Target, a VapC family toxin from a type II toxin-antitoxin system in Pseudomonadota (the sequence may be one domain of it): MIVLDTHALLWWVNGDSQLSQSALETIEHELLADDGEILISAISAWEIALLVEKERLTLSMAIDDWLDTVEEIEGVRIVAVDAATAVESTRLPESSTKTRQIG
Starting binder, a three-helix minibinder of 74 residues: QLSEEEKKAIQRAREAARYIAFALLRRLKLSEEEKKKIKEEAKEAIEILEKFGLEDFTKRMYRRFDRLIELAEQ

Folding the sequences together gives this model.
Amino acid sequence: MIVLDTHALLWWVNGDSQLSQSALETIEHELLADDGEILISAISAWEIALLVEKERLTLSMAIDDWLDTVEEIEGVRIVAVDAATAVESTRLPESSTKTRQIG
Amino acid sequence: QLSEEEKKAIQRAREAARYIAFALLRRLKLSEEEKKKIKEEAKEAIEILEKFGLEDFTKRMYRRFDRLIELAEQ
């Protein structure tokens, strides 16, 4: 089970090289597992919707359809926010996306 | 459990669905040629799955491909 923050989600689905190769391989390995899950907080969905509304982000389609398309990737779920989930998303190991991206 | 051929058919279907989803997510506007290719990828993946009679998985993939194609035609 992997939790993606807003930037990691956007970089991943857009094929953006700002997502480190190590993070990409970790995500792809998780999706190959029978019980693999990629979790996205509803906070990230909300942040993306705000960026689109403020014209700071352009998506390929309307935000609702974009989110539906993301959830059609097998193993990907957008989950309701609670305090524990929100806190855990800020405590991802530095070996995930940030450590490999700075370099 | 699953034969190697069944595993390959499942993997191909998952890859096809991911290909279609990423094409939708990465394009500002799909051309008619891109829409046709997406429909062909979905059709080919399903035809392979149907050879193996993987009933529950095939039903889930039908639903997923139907939704993705619907999104592609918007």

The site on the target combines a greasy patch with a strongly acidic rim. Trp12, Val13, Trp66, Thr69, Val70 and Ile73 supply most of the patch, while Asp65, Asp68, Glu71, Glu72 and Glu74 supply the negative charge. Asp34, Ser60 and Met61 lie in nearby loops. The binder covers this site with helices 1 and 3. From helix 1, Phe22, Leu24 and Leu25 meet the greasy patch, and Arg14 pairs with the target's Glu74. From helix 3, Arg64 and Arg67 pair with the acids, and Leu68 and Leu71 pack among them. Helix 2 makes no listed contact.

Every structure and every binding outcome described here comes from computer prediction, not from an experiment. Each variant is compared with the template, meaning the best design so far.

What happens when Asp66, on helix 3 of the binder, loses its negative charge through D66N?

Prediction: the variant is predicted to bind better than the starting design, and it becomes the template. Neither Asp66 nor Asn66 holds a steady contact with the target, and binder Arg64 even loses its salt bridge with the target's Glu74. The contacts therefore don't explain the gain. One possible reason is that removing a negative charge from the binder eases repulsion from an acidic target.

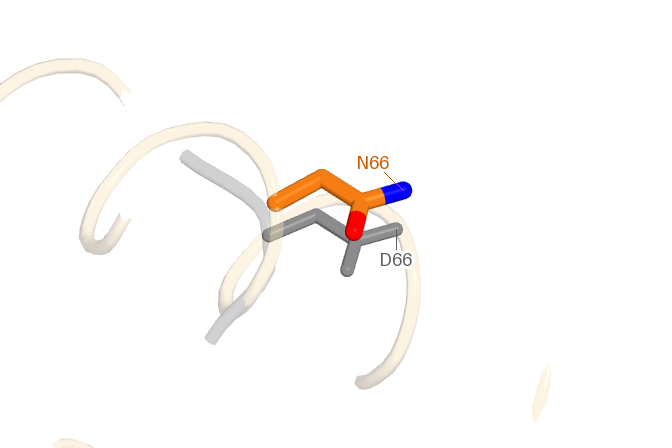
D66N on binder helix 3, with the old side chain in gray and the new one in orange; no target residue is close enough to be drawn. Only one of the repeated predictions is pictured each time, with dashes for its possible hydrogen bonds; the text follows the consensus of the predictions, so the two can differ.

Helix 2 carries negative charges too. What does E44S do there?

Prediction: this substitution is predicted to be harmless, with binding about the same, and the template stays as it is. Glu44 has no steady contact with the target, and neither does Ser44. With nothing at the interface altered, little change is perhaps to be expected.

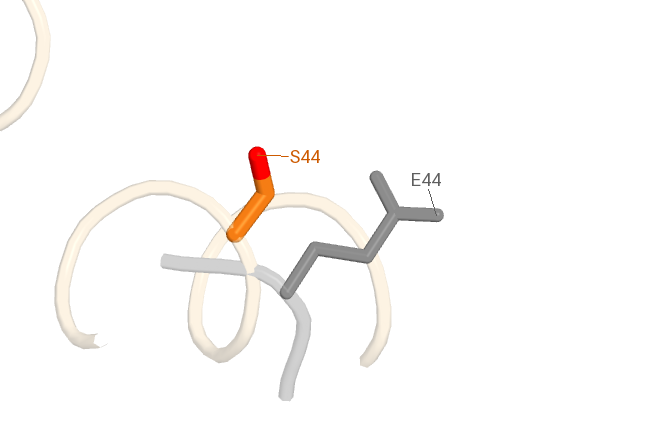
E44S on binder helix 2; no target residue is close enough to be drawn.

Arg18 sits on helix 1, on the face toward the target. Can a neutral side chain of moderate length replace it, as in R18Q?

Prediction: the variant is predicted to bind far more weakly, so Arg18 stays. In the template, Arg18 lightly touches the target's Leu31, Ile73 and Glu74. Gln18 packs against Ile73 but no longer reaches the other two. The likely cost is the positive charge, which suits a spot beside Glu74 and which glutamine lacks.

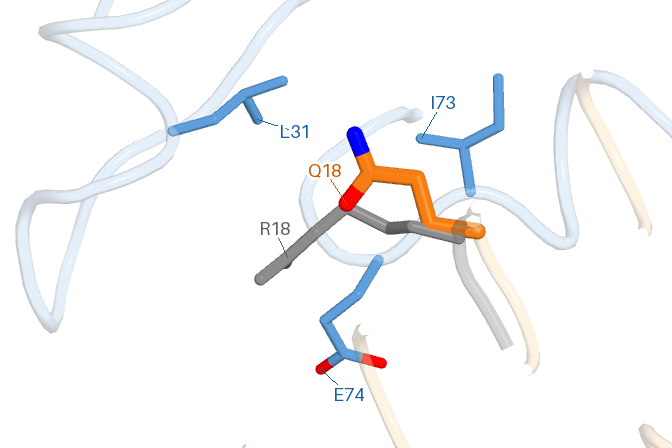
R18Q on binder helix 1, shown with target residues Leu31, Ile73 and Glu74.

Leu25 is also on helix 1, facing the greasy patch. Does a larger aromatic side chain fill the space better in L25W?

Prediction: L25W comes out far behind, and the template is kept. Leu25 packs on the target's Val13, Trp66, Thr69 and Val70, while its backbone hydrogen-bonds to Ser60. With Trp25 the model reaches no dependable arrangement, so there are no new contacts to interpret. Tryptophan is much bulkier than leucine, and the space here may be too small for it.

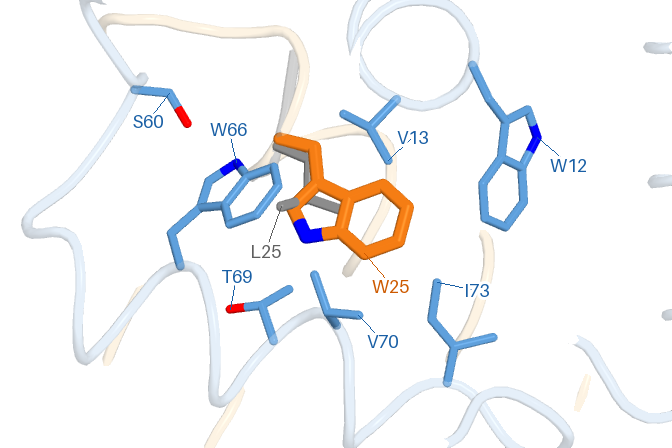
L25W on binder helix 1, shown with target residues Trp12, Val13, Ser60, Trp66, Thr69, Val70 and Ile73.

Now two substitutions arrive together, L28G+R60H. The first strips the side chain from a loop position after helix 1, and the second changes a basic residue on helix 3. How does the pair fare?

Prediction: the pair is predicted to improve binding, and both substitutions enter the template. Leu28 grazes the target's Leu59 and Ser60, and Gly28 keeps only a light touch on Ser60. Arg60 has no steady contact, whereas His60 comes near Glu74. Elsewhere, binder Arg64 regains its salt bridge with Glu74 and Leu71 packs on Asp68, but Arg26 loses a hydrogen bond to the backbone of Trp12 and Arg67 loses a salt bridge with Asp65. Since the two were never separated, neither can be given the credit.

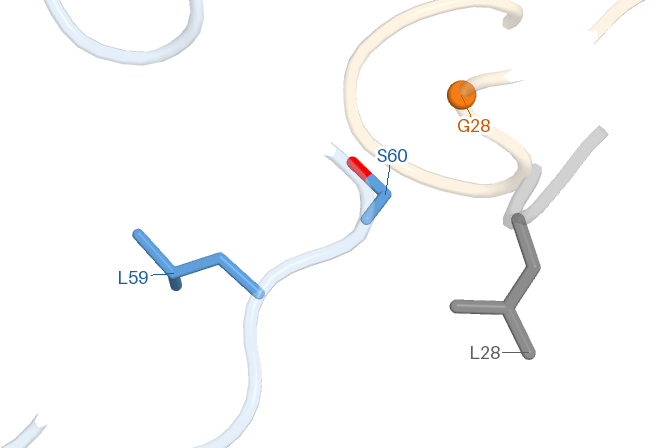
L28G in the loop after binder helix 1, shown with target residues Leu59 and Ser60.

Leucine and isoleucine are equally large and similarly greasy. Does helix 3 tolerate the swap in L68I?

Prediction: L68I is predicted to impair binding severely, and Leu68 remains. Leu68 packs on the target's Glu72, but Ile68 holds no steady contact. On helix 1, Arg14 loses its salt bridge with Asp34, Arg18 its packing on Leu31, and Leu24 its packing on Thr69. Because size and greasiness barely change, the shape of the side chain probably matters.

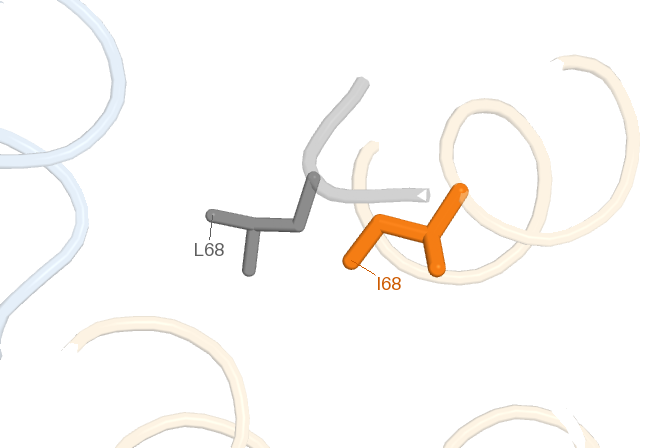
L68I on binder helix 3, with the old binder laid onto the new pose; no target residue is close enough to be drawn.

Arg14 is one helical turn before Arg18. How much does its charge matter in R14Q?

Prediction: binding is predicted to be about the same, and the template doesn't change. Arg14 forms a salt bridge with the target's Asp34 and packs on Glu74; Gln14 only skims Glu74. Binder Arg18 also loses its packing on Leu31. The other arginines near this acidic rim may make up for the lost charge.

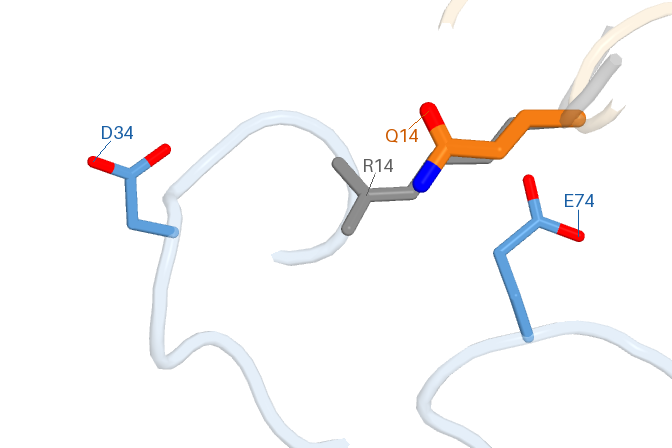
R14Q on binder helix 1, shown with target residues Asp34 and Glu74.

Back at position 68, what if the side chain is cut down to a single methyl group, L68A?

Prediction: this variant is predicted to bind far worse, so leucine is retained. The packing on Glu72 vanishes and the whole pose shifts. Arg67 gains a salt bridge with Asp65, but the helix 1 contacts to Asp34, Leu31 and Thr69 are lost, just as with Ile68. Alanine is probably too small to hold helix 3 in place.

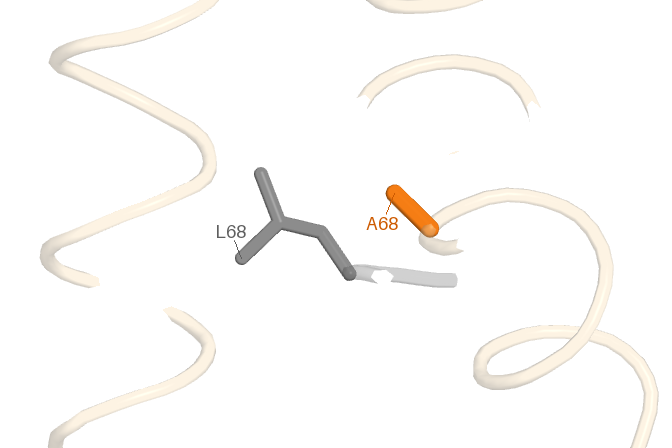
L68A on binder helix 3, with the old binder laid onto the new pose; no target residue is close enough to be drawn.

Consider another pair, F22Y+L71M. One adds a hydroxyl to an aromatic residue on helix 1, and the other exchanges one greasy side chain for another on helix 3. Is the combination an advance?

Prediction: the pair comes out behind, and neither substitution is carried forward. Phe22 packs on the target's Trp12, Val13 and Ile73; Tyr22 hydrogen-bonds to Trp12 but gives up Val13. Leu71 packs on Asp65, Asp68 and Thr69, and Met71 keeps only the last two. Salt bridges from Arg63 to Glu72 and from Arg67 to Asp68 also disappear. Which substitution does the harm can't be told from this pair.

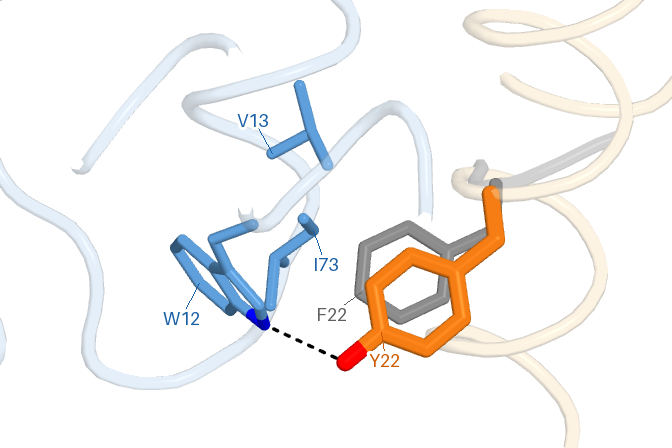
F22Y on binder helix 1, shown with target residues Trp12, Val13 and Ile73.

Arg67 lies on helix 3 among the target's acids. Can an aromatic ring do its job in R67F?

Prediction: R67F is predicted to be very harmful, and Arg67 stays. The arginine forms a salt bridge with Asp68 and packs on Glu72. Phe67 still packs on both residues, yet contact alone is evidently not enough in the model. The missing piece is probably the positive charge, which phenylalanine can't supply.

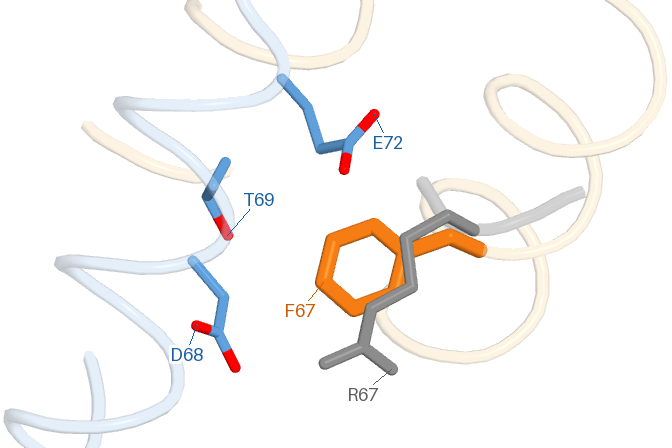
R67F on binder helix 3, shown with target residues Asp68, Thr69 and Glu72.

Position 68 faces an acid, so might a polar side chain suit it, as in L68N?

Prediction: the variant is predicted to bind more weakly, though the drop is smaller than with isoleucine or alanine, and the template stands. Asn68 replaces the packing on Glu72 with a hydrogen bond to it. Meanwhile Arg14 loses its salt bridge with Asp34, and Arg63 its salt bridge with Glu72. The polar contact seems only a partial substitute for leucine's packing.

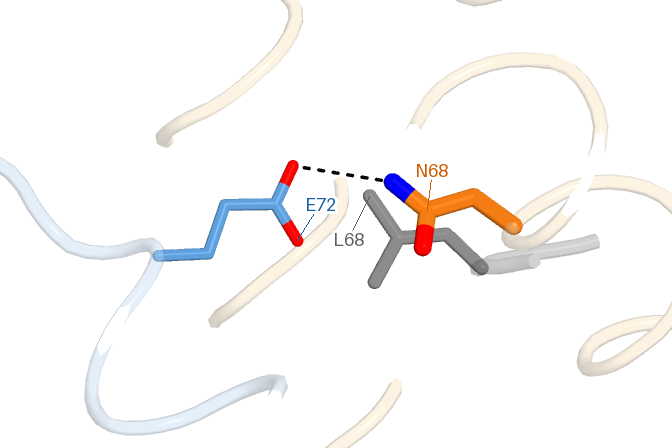
L68N on binder helix 3, with the old binder laid onto the new pose and target residue Glu72 shown.

On helix 1, Leu24 meets the target's Thr69 and Ser60. What follows from making it polar with L24Q?

Prediction: L24Q comes out far behind, and leucine is kept. The backbone hydrogen bond to Ser60 survives, since it doesn't depend on the side chain, but the packing on Thr69 is gone. Arg63 also loses its salt bridge with Glu72. Glutamine's polarity is probably a poor match for a place where leucine packs.

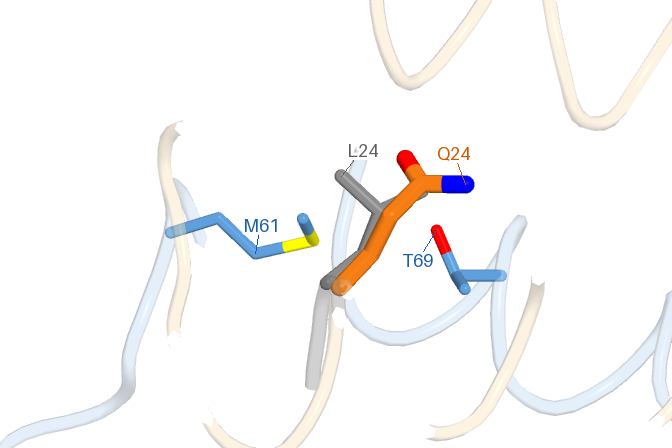
L24Q on binder helix 1, shown with target residues Met61 and Thr69.

The next variant is Q11H+L71E, one substitution near the start of helix 1 and one near the end of helix 3. How does the template respond to both?

Prediction: the pair is predicted to bind far worse, and neither is adopted. Gln11 merely brushes the target's Leu32, while Leu71 packs on Asp65, Asp68 and Thr69. The model finds no dependable pose for the variant. Placing a negative glutamate beside two aspartates plausibly causes repulsion, but Q11H came along too, so the blame isn't settled.

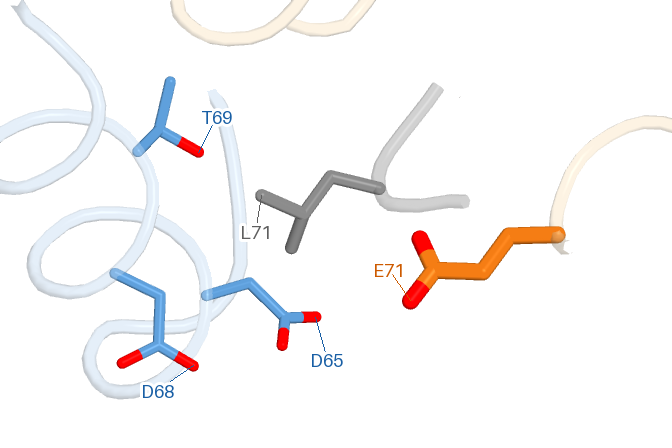
L71E on binder helix 3, laid onto the earlier design's pose, with target residues Asp65, Asp68 and Thr69.

Position 22 can also be made smaller while staying greasy. What does F22L do alone?

Prediction: F22L is predicted to be helpful, and it joins the template. Phe22 packs on Trp12, Val13 and Ile73, whereas Leu22 touches only Val13. Arg18 now packs on Ile73 and Glu74, and Ala21 on Ile73, while Leu24 loses its backbone hydrogen bond to Ser60. The contact changes don't clearly account for the gain; a smaller greasy side chain may simply fit more easily.

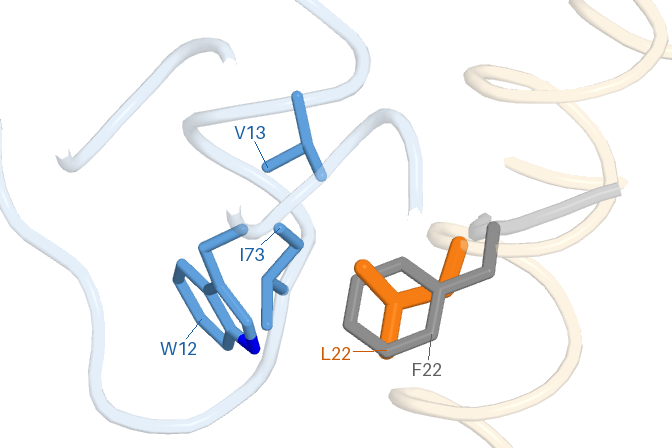
F22L on binder helix 1, shown with target residues Trp12, Val13 and Ile73.

Next door, Ala21 packs on the target's Ile73. Is there room for more bulk with A21V?

Prediction: A21V is predicted to bind worse, and alanine stays. Val21 actually touches more of the target: Thr69, Glu72 and Ile73. But Arg14 loses its packing on Glu74, and Arg18 loses hydrogen bonds to the backbone of Leu31 and Glu74. The extra bulk may push these neighbors out of place.

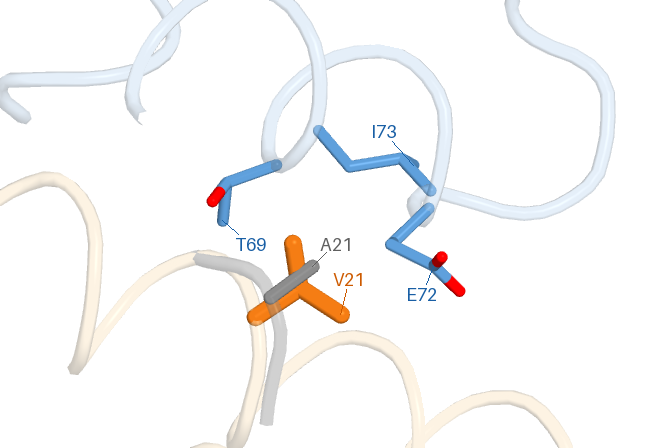
A21V on binder helix 1, shown with target residues Thr69, Glu72 and Ile73.

What about the very first residue, in the loop before helix 1, changed by Q1H?

Prediction: the effect is predicted to be negligible, and the template stays as it is. Neither Gln1 nor His1 has a steady contact with the target, which fits the lack of change.

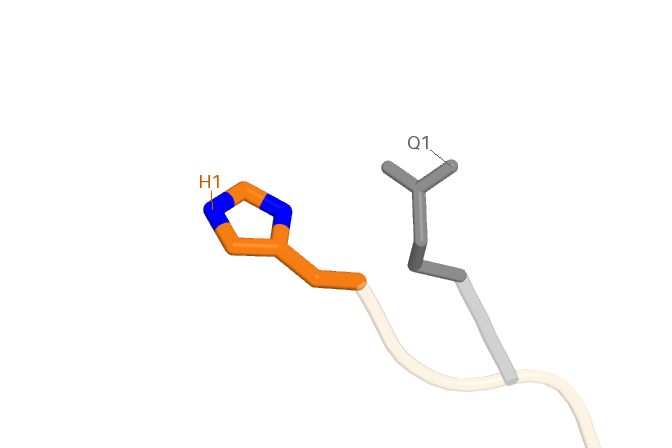
Q1H at the start of the binder; no target residue is close enough to be drawn.

The best design overall carries D66N, L28G, R60H and F22L, and is predicted to bind far better than the starting design, with a confidently modelled interface.
Best binder: QLSEEEKKAIQRAREAARYIALALLRRGKLSEEEKKKIKEEAKEAIEILEKFGLEDFTKHMYRRFNRLIELAEQ

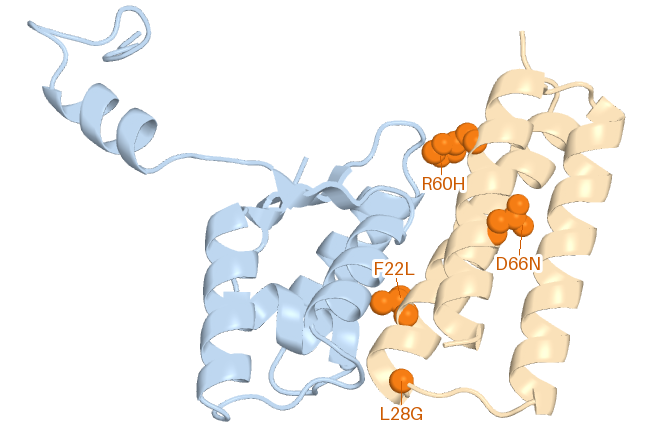
The whole final complex, with the target in pale blue, the binder in pale orange, and the side chains that differ from the start as orange spheres.

What does this target want from a binder? The predictions favor two helices that bring greasy side chains to the patch and positive charge to the acidic rim. On helix 1, positions 24 and 25 do best as leucine: glutamine fails at the first and tryptophan at the second. Position 22 favors leucine over phenylalanine, and position 21 favors small alanine over valine. On helix 3, position 68 wants leucine specifically, since isoleucine, alanine and asparagine all fall behind. Leu71 also looks worth keeping, though both of its replacements were tried alongside another substitution.

For charge, Arg18 and Arg67 appear essential among the changes tried, while Arg14 can become glutamine at little predicted cost. Arg63 and Arg64 pair with the target's acids in the final model, but were never varied. His60 hydrogen-bonds to Glu74 there, though its benefit can't be separated from that of Gly28.

The things to avoid are losing a key arginine, putting polar or oversized side chains where leucine packs, and probably adding negative charge near Asp65 and Asp68. Counting contacts is also a poor guide: Val21 gains some and falls behind, while Leu22 loses some and comes out ahead.